Antibody variants against a DUF1840 domain-containing protein

The site on this DUF1840 domain-containing protein from Burkholderiaceae poses a problem of mixed chemistry. Its strands present valine and methionine alongside arginine, and the neighbouring loops add more polar and charged groups. A binder has to cover the greasy surface while accommodating groups that would otherwise interact with water.

Target sequence: MVVTFRSSAAPDIVMLRDLAHYLLGLVGKTLDVRGVILADELPGAITRLEQAIREDTARENAHERSTRMLHTDDPPHPGELAQRAWPLLDMMREACKQGRNVMWVM

Starting antibody Fv: VH: EVQLVQSGAEVKKPGSSVKVSCKASGGTFRNYAISWVRQAPGQGLEWMGGIFPEFDDANYAQKFQGRVTITADESTSTAYMELSSLRSEDTAVYYCAREDLARPLVDSWGQGTLVTVSS VL: NFMLTQPHSVSESPGKTVTISCTRSSGSIDDLYVYWYQQRPGSAPTTVIYRDSYRPSGVPDRFSGSIDSSSNSASLTISGLKTEDEADYYCQSDGDSELGMVFGGGTKLTVL

Predicted starting complex, target first:
Amino acid sequence: MVVTFRSSAAPDIVMLRDLAHYLLGLVGKTLDVRGVILADELPGAITRLEQAIREDTARENAHERSTRMLHTDDPPHPGELAQRAWPLLDMMREACKQGRNVMWVM
Amino acid sequence: EVQLVQSGAEVKKPGSSVKVSCKASGGTFRNYAISWVRQAPGQGLEWMGGIFPEFDDANYAQKFQGRVTITADESTSTAYMELSSLRSEDTAVYYCAREDLARPLVDSWGQGTLVTVSS
Amino acid sequence: NFMLTQPHSVSESPGKTVTISCTRSSGSIDDLYVYWYQQRPGSAPTTVIYRDSYRPSGVPDRFSGSIDSSSNSASLTISGLKTEDEADYYCQSDGDSELGMVFGGGTKLTVL
């Protein structure tokens, strides 16, 4: 099951439902059949997503320091939130610049 | 306060086309979807298609694919539905409906446009 | 694709409670939200329930919506029935396309 994110400011993004659900949850949205992040909501949504990425990076850095001390290479999450969120974050930033919405459809 | 105002009733001959307008007042037009729903006399509601005005991107019910064209003009906050090759069974009241994509919720319906197809 | 089946008509006395069912033909009723519309004679429909059980502003709390997974159905319940509730009621769920809508056949509510 895939979710397509759309904005008139950027090319479409297709992602798996579970990732879309997770990212929308971070910005205070519920995954429905369709929905929108309004242009005037984008500054707040961008801030929330950026904060979540910073917090994920801090946890990952703390884990890496602990792993080096214990000599274990077992990170808690394959793939960083920054990498997984970047396409949507980039779309949101460009939409915010242009005063456009970000929509999704399933 | 949101209002959807539709164009007036029309009488058409079989084989012709009709274009119904739906002007939205209130709200920011690109934040909504517009659907077209018809109702034949004494019958239920039937979805024909809809559009995301920001993208000028229309979806159509399979039954109407090839006969219906839905467009939107963001500058006038107006959506249009054009139905071609009219038949007597297309006699119906045609409604536009506005969906608030943020909820989602259909929060407004136009007053309806009676289209009568008779020879 | 699926159908939504409603009883053709229901009737009940003022002050009583009526329940209108909406049964999904294939797939699970839990997969998509159900919406309910009221249409008085000669008027456009209005939304009385969205997302299974929420009421838009201005809709009295005597209108309620529910889902029954075991019977694969949604229900609209109107308590404290008033003569002004006499109308046609349609359930609706999302269809296969991005904006698709699937309507039930409608239920005529008579308040006697």

The structures and binding changes described here are computational predictions rather than experimental observations. Numbering is sequential along each chain, and antibody residues are marked heavy or light.

At the start, heavy CDR-H2 lies against target R6, S7, S8, N101, M103 and V105, while heavy CDR-H3 and the light chain meet the stretch from target D32 to V36. Each variant is made from, and compared with, the best design so far, called the incumbent.

1. Heavy E54Y makes predicted binding far weaker. The glutamate, in CDR-H2, hydrogen-bonds to target S8 and to both the side chain and backbone of target N101. With tyrosine there is no reliably placed complex to inspect, but a bulky neutral ring is plausibly a poor substitute for a carboxylate among these polar loops.

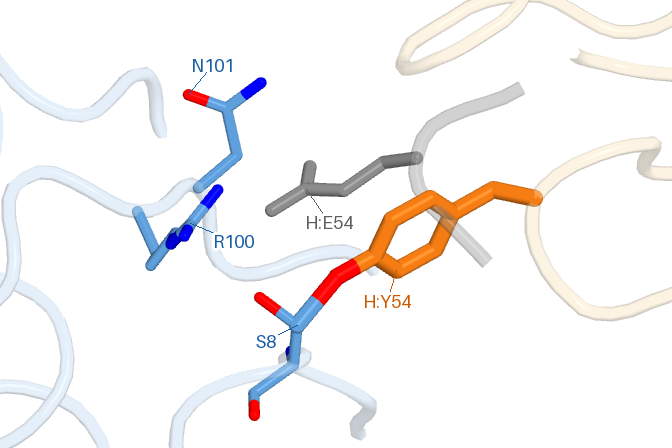
Heavy E54Y is shown with the old side chain gray, the new one orange, and target S8, R100 and N101 blue. Only one of the repeated predictions is pictured each time, with dashes for its possible hydrogen bonds; the text follows the consensus of the predictions, so the two can differ.

2. Heavy F55L is expected to help, and becomes the incumbent. Phenylalanine rests against target R6, S7, S8 and M103, and leucine keeps all but S8. Next door, heavy E54 gives up its hydrogen bond to target S8, forms a salt bridge with target R100 and reaches target M103. The smaller hydrophobic side chain may give the glutamate room to settle more favorably.

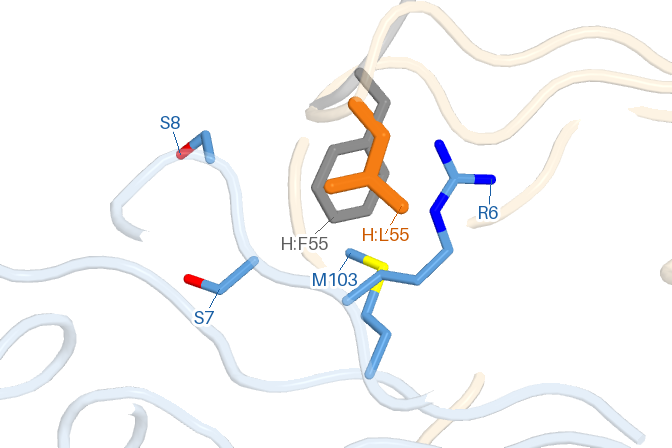
Heavy F55L is shown with target R6, S7, S8 and M103.

3. With heavy R30N + L55F, predicted binding is weaker. Heavy position 30, in CDR-H1, now hydrogen-bonds to target N101 through its backbone, and asparagine preserves that. Restoring phenylalanine restores its contact with target S8, while heavy E54 returns to that serine and loses its salt bridge to target R100. This reversal of variant 2 makes the phenylalanine the likelier cause.

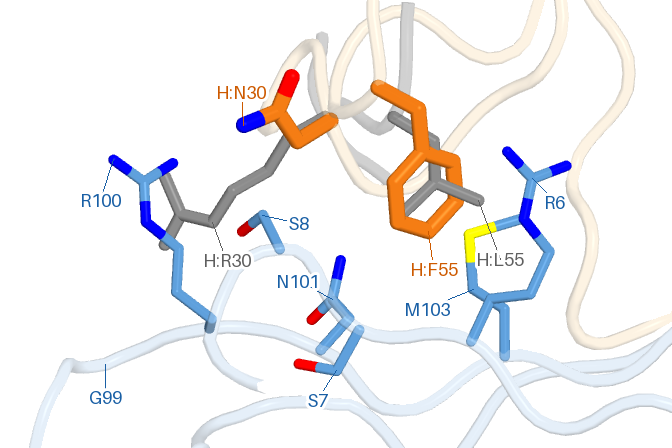
Heavy R30N + L55F appears with target R6 to S8, G99 to N101, and M103.

4. Heavy E54H + light Y33F is expected to hurt badly. In the incumbent, heavy E54 engages target R100, N101 and M103, and light Y33, in CDR-L1, lies against target D32. The mutations remove a negative charge and a hydroxyl, respectively. The variant has no dependable binding geometry, and this pairing cannot separate their effects.

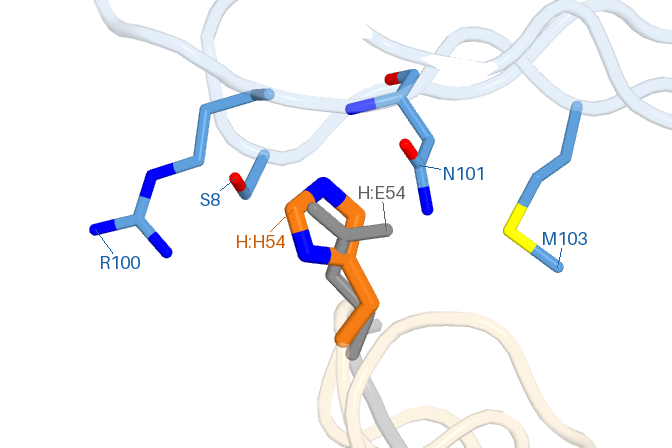
Heavy E54H is drawn beside target S8, R100, N101 and M103.

5. Predicted binding is far weaker with heavy E99R. This CDR-H3 glutamate lies against target R34 and forms a salt bridge with it, whereas arginine brings like charges together. The antibody shifts, and the losses spread: heavy R30 parts from target N101, heavy F52 from target V105, and the framework residue heavy E74 from target R100. Local repulsion apparently disturbs the wider interface.

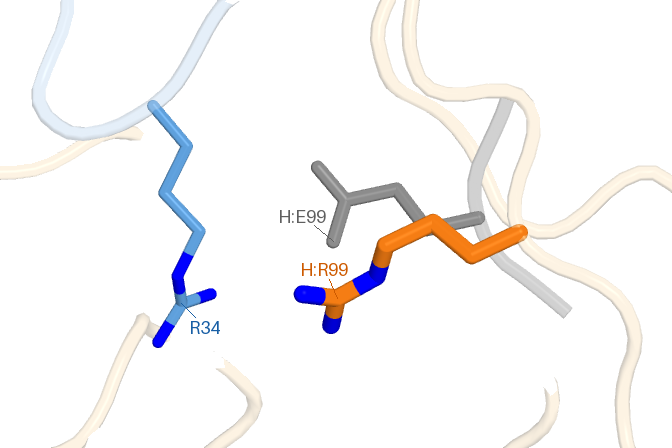
Heavy E99R is shown with target R34.

6. Heavy L55H gives weaker predicted binding. Histidine keeps the leucine's contacts and adds target S8, as phenylalanine does. Heavy E54 again turns toward that serine, losing its salt bridge to target R100 and a hydrogen bond to target N101. Both rings therefore seem to exact their price through the neighbouring glutamate.

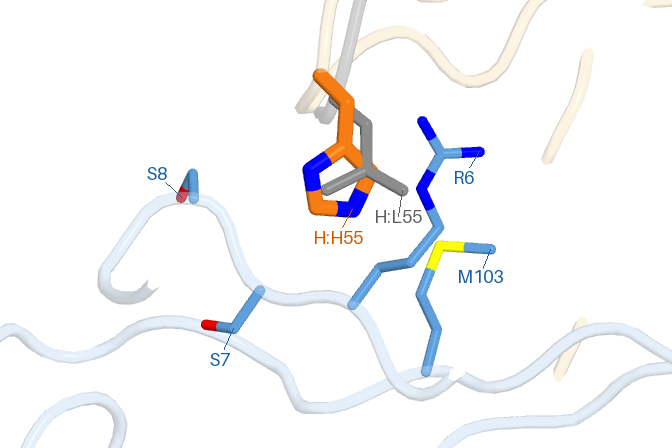
Heavy L55H appears beside target R6, S7, S8 and M103.

7. For heavy L55K + light R51G, predicted binding is much weaker. Lysine puts a positive charge where leucine meets target R6, S7 and M103, and glycine removes the CDR-L2 side chain that forms a salt bridge with target D32. Either could be costly, but the complex cannot be modelled with confidence, so the cause stays open.

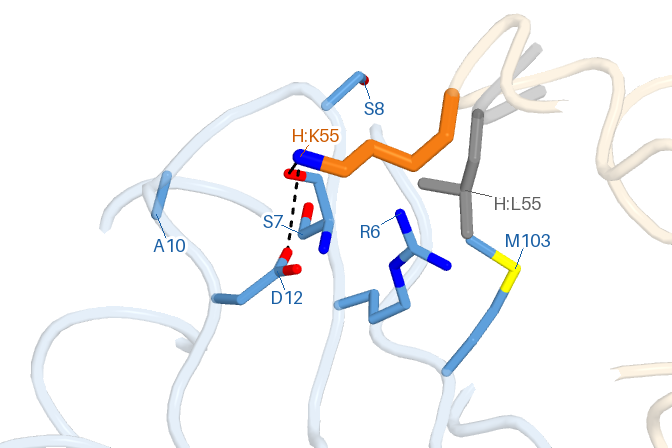
Heavy L55K is shown with target R6, S7, S8, A10, D12 and M103.

8. Heavy P104L makes predicted binding stronger and joins heavy F55L in the incumbent. The CDR-H3 proline only grazes target D32, whereas leucine packs against both target D32 and R34. Charged residues have carbon stems that a longer aliphatic side chain can cover. That packing, perhaps with a freer loop backbone, appears to outweigh losing the light R51 salt bridge to target D32 and the light E98 backbone hydrogen bond to target R34.

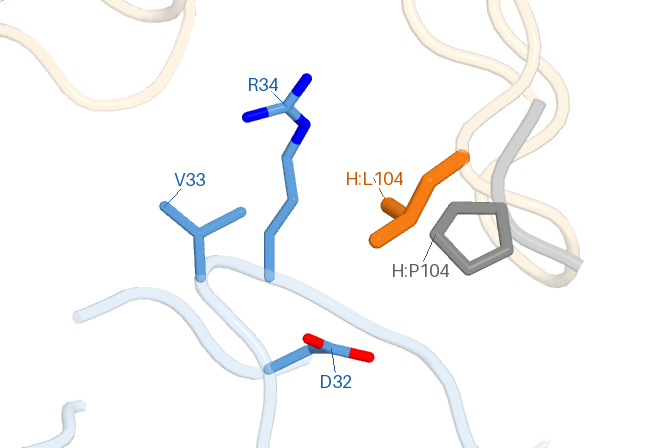
Heavy P104L is drawn with target D32, V33 and R34.

9. Heavy R30N alone leaves predicted binding about the same, and the incumbent stays. Both residues hydrogen-bond to target N101 through the main chain, so the arginine side chain seems dispensable. This also supports blaming phenylalanine in variant 3.

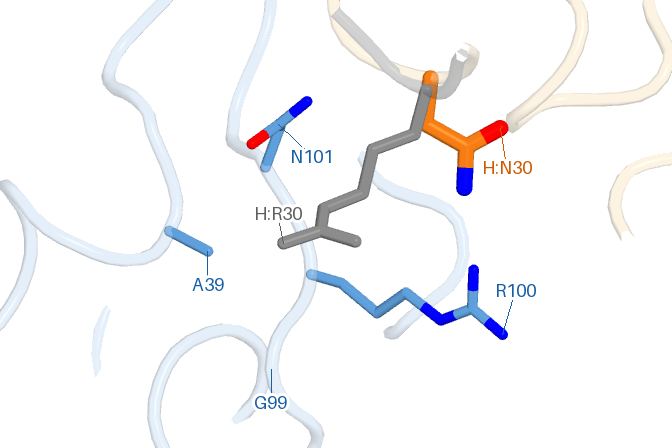
Heavy R30N appears with target A39, G99, R100 and N101.

10. Light D94F is expected to make little difference, and is not kept. The CDR-L3 aspartate forms a salt bridge with target R34, which phenylalanine merely brushes. Elsewhere, light Y33 gains contact with target V33 and light E98 recovers its backbone hydrogen bond to target R34, while heavy E54 loses target M103 and heavy L104 loses target D32. These changes may roughly cancel.

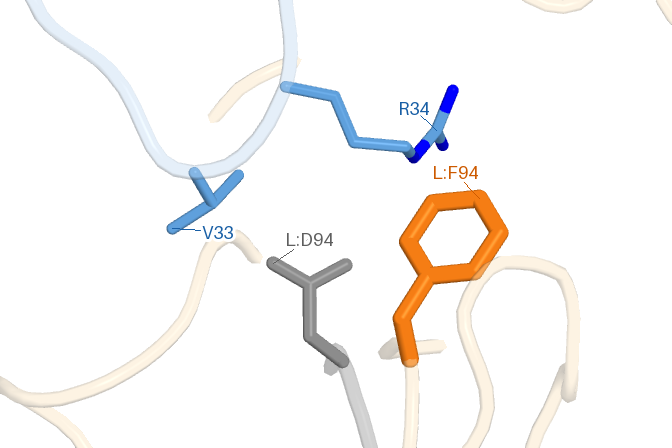
Light D94F is shown beside target V33 and R34.

11. With heavy E54H on its own, predicted binding is far weaker. Histidine retains contact with target M103 but loses the salt bridge to target R100 and the hydrogen bonds to target N101. A mostly neutral ring apparently cannot do the carboxylate's work. This mutation could account for variant 4 by itself, leaving the effect of light Y33F unknown.

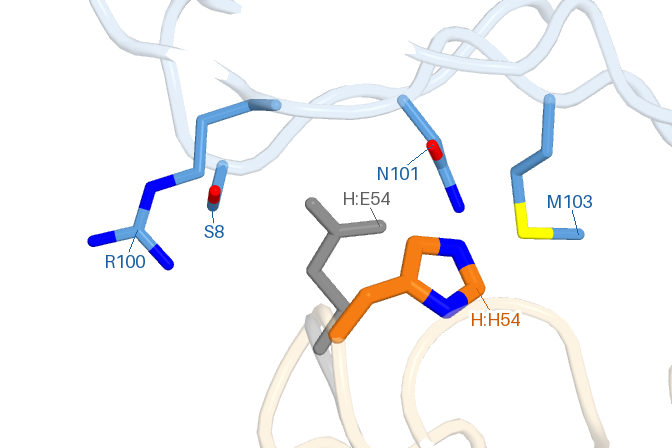
Heavy E54H appears with target S8, R100, N101 and M103.

12. Heavy R30T + light E98P is expected to help, and both mutations pass into the incumbent. Threonine keeps the backbone hydrogen bond to target N101. Proline, in CDR-L3, stays against target V105 but gives up the glutamate's salt bridge to target R6. Heavy F52 loses target M103, while heavy E54 adds hydrogen bonds to the side chain and backbone of target S8 without releasing target R100. That fuller network, or a stiffer light-chain loop, could explain the gain, but neither mutation can be credited separately.

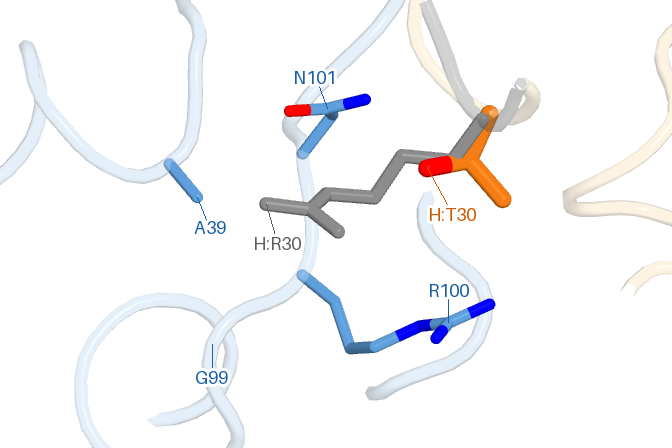
Heavy R30T is drawn with target A39, G99, R100 and N101.

13. Predicted binding is weaker with heavy E54S. The glutamate's network across target S8, R100, N101 and M103 gives way to a backbone hydrogen bond to target R100, although heavy F52 regains target M103. Serine is uncharged and probably too short to span these loops. The penalty is milder than with the rings in earlier backgrounds, perhaps because a small residue is easier to accommodate.

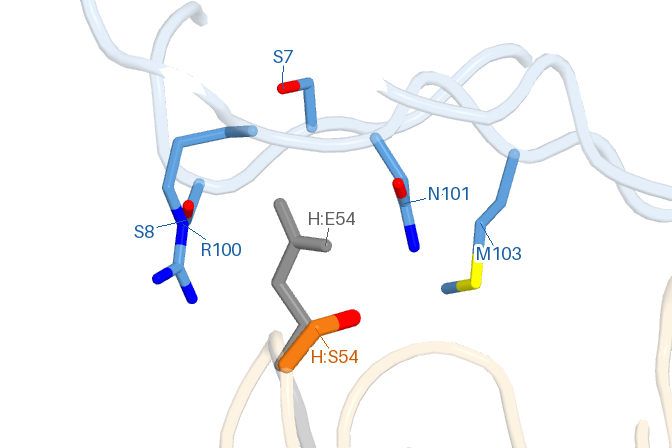
Heavy E54S is shown with target S7, S8, R100, N101 and M103.

14. Heavy L101I + A102L is expected to hurt. In CDR-H3, isoleucine extends the original contact with target V36 to target G35 and M103, and the new leucine packs against target V36, which alanine scarcely reaches. Heavy L104 and light Y33 also pick up target V33. However, heavy E54 loses its hold on target S8. The added bulk may improve packing here at the expense of polar contacts elsewhere, though each mutation's share is unknown.

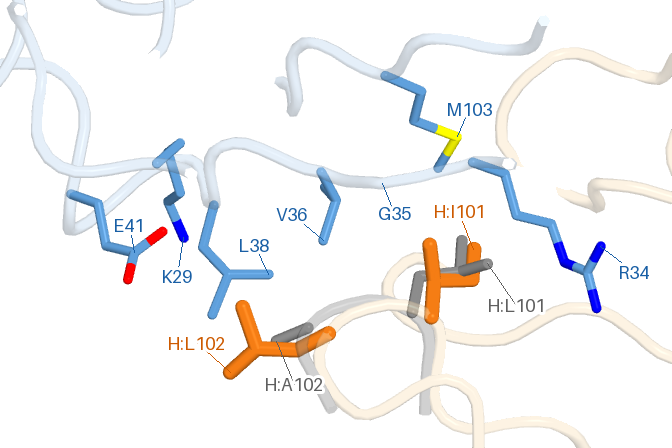
Heavy L101I + A102L appears with target residues including R34, G35, V36, L38 and M103.

15. Heavy T30E + light D94G makes predicted binding far weaker. The new glutamate loses the backbone hydrogen bond to target N101 and only skims that residue and target M103. Glycine gives up the salt bridge to target R34 and makes no lasting contact. Heavy L101 gains target R34, but heavy E54 lets go of target S8. Since variant 10 tolerates losing the same salt bridge, that alone is an unlikely explanation. Glycine's flexibility, a disturbed CDR-H1, or both may contribute.

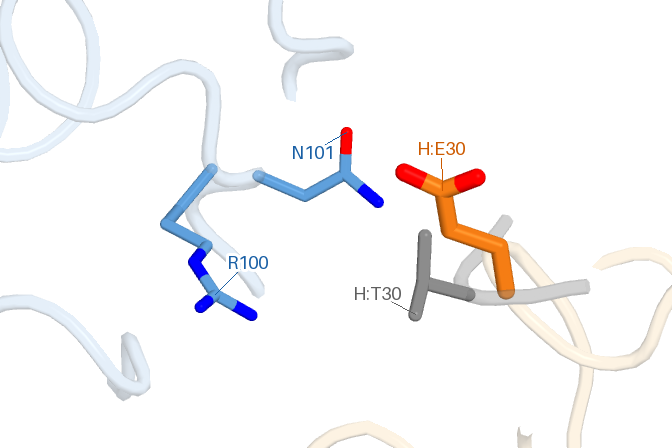
Heavy T30E is drawn beside target R100 and N101.

The best design overall is variant 12, carrying heavy R30T + F55L + P104L and light E98P. Its predicted binding is far stronger than that of the starting antibody, and its interface is modelled with confidence.

Final sequence: VH: EVQLVQSGAEVKKPGSSVKVSCKASGGTFTNYAISWVRQAPGQGLEWMGGIFPELDDANYAQKFQGRVTITADESTSTAYMELSSLRSEDTAVYYCAREDLARLLVDSWGQGTLVTVSS VL: NFMLTQPHSVSESPGKTVTISCTRSSGSIDDLYVYWYQQRPGSAPTTVIYRDSYRPSGVPDRFSGSIDSSSNSASLTISGLKTEDEADYYCQSDGDSPLGMVFGGGTKLTVL

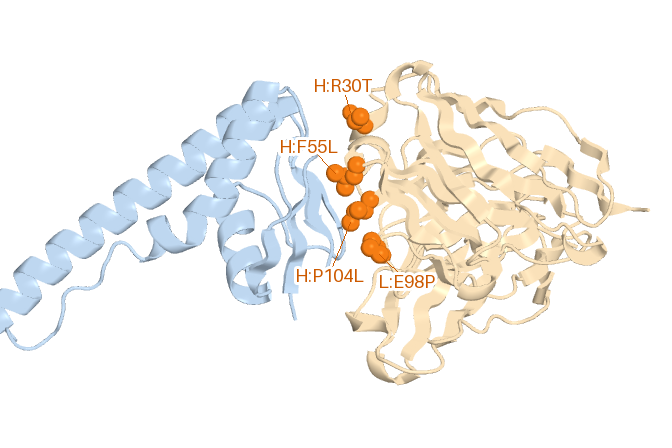
The final complex is shown with the target pale blue, the antibody pale orange, and side chains that differ from the start as orange spheres.

For this target, the predictions favor well-placed carboxylates with aliphatic packing beside them. Heavy 54 wants glutamate, which pairs with target R100 and hydrogen-bonds to target S8 and N101. Heavy 99 suits an acid facing target R34. Leucine is favored at heavy 55, against target R6, S7 and M103, and at heavy 104, against target D32 and R34. Threonine at heavy 30, which makes its contact through the backbone, is favored together with proline at light 98, against target V105.

Not every salt bridge is needed, as those from light 51, 94 and 98 can each be lost in a variant with equal or stronger predicted binding. The predictions argue against rings or serine at heavy 54, rings at heavy 55, and a positive charge at heavy 99. They also discourage extra bulk around target V36 when it comes at the cost of the polar network around heavy E54.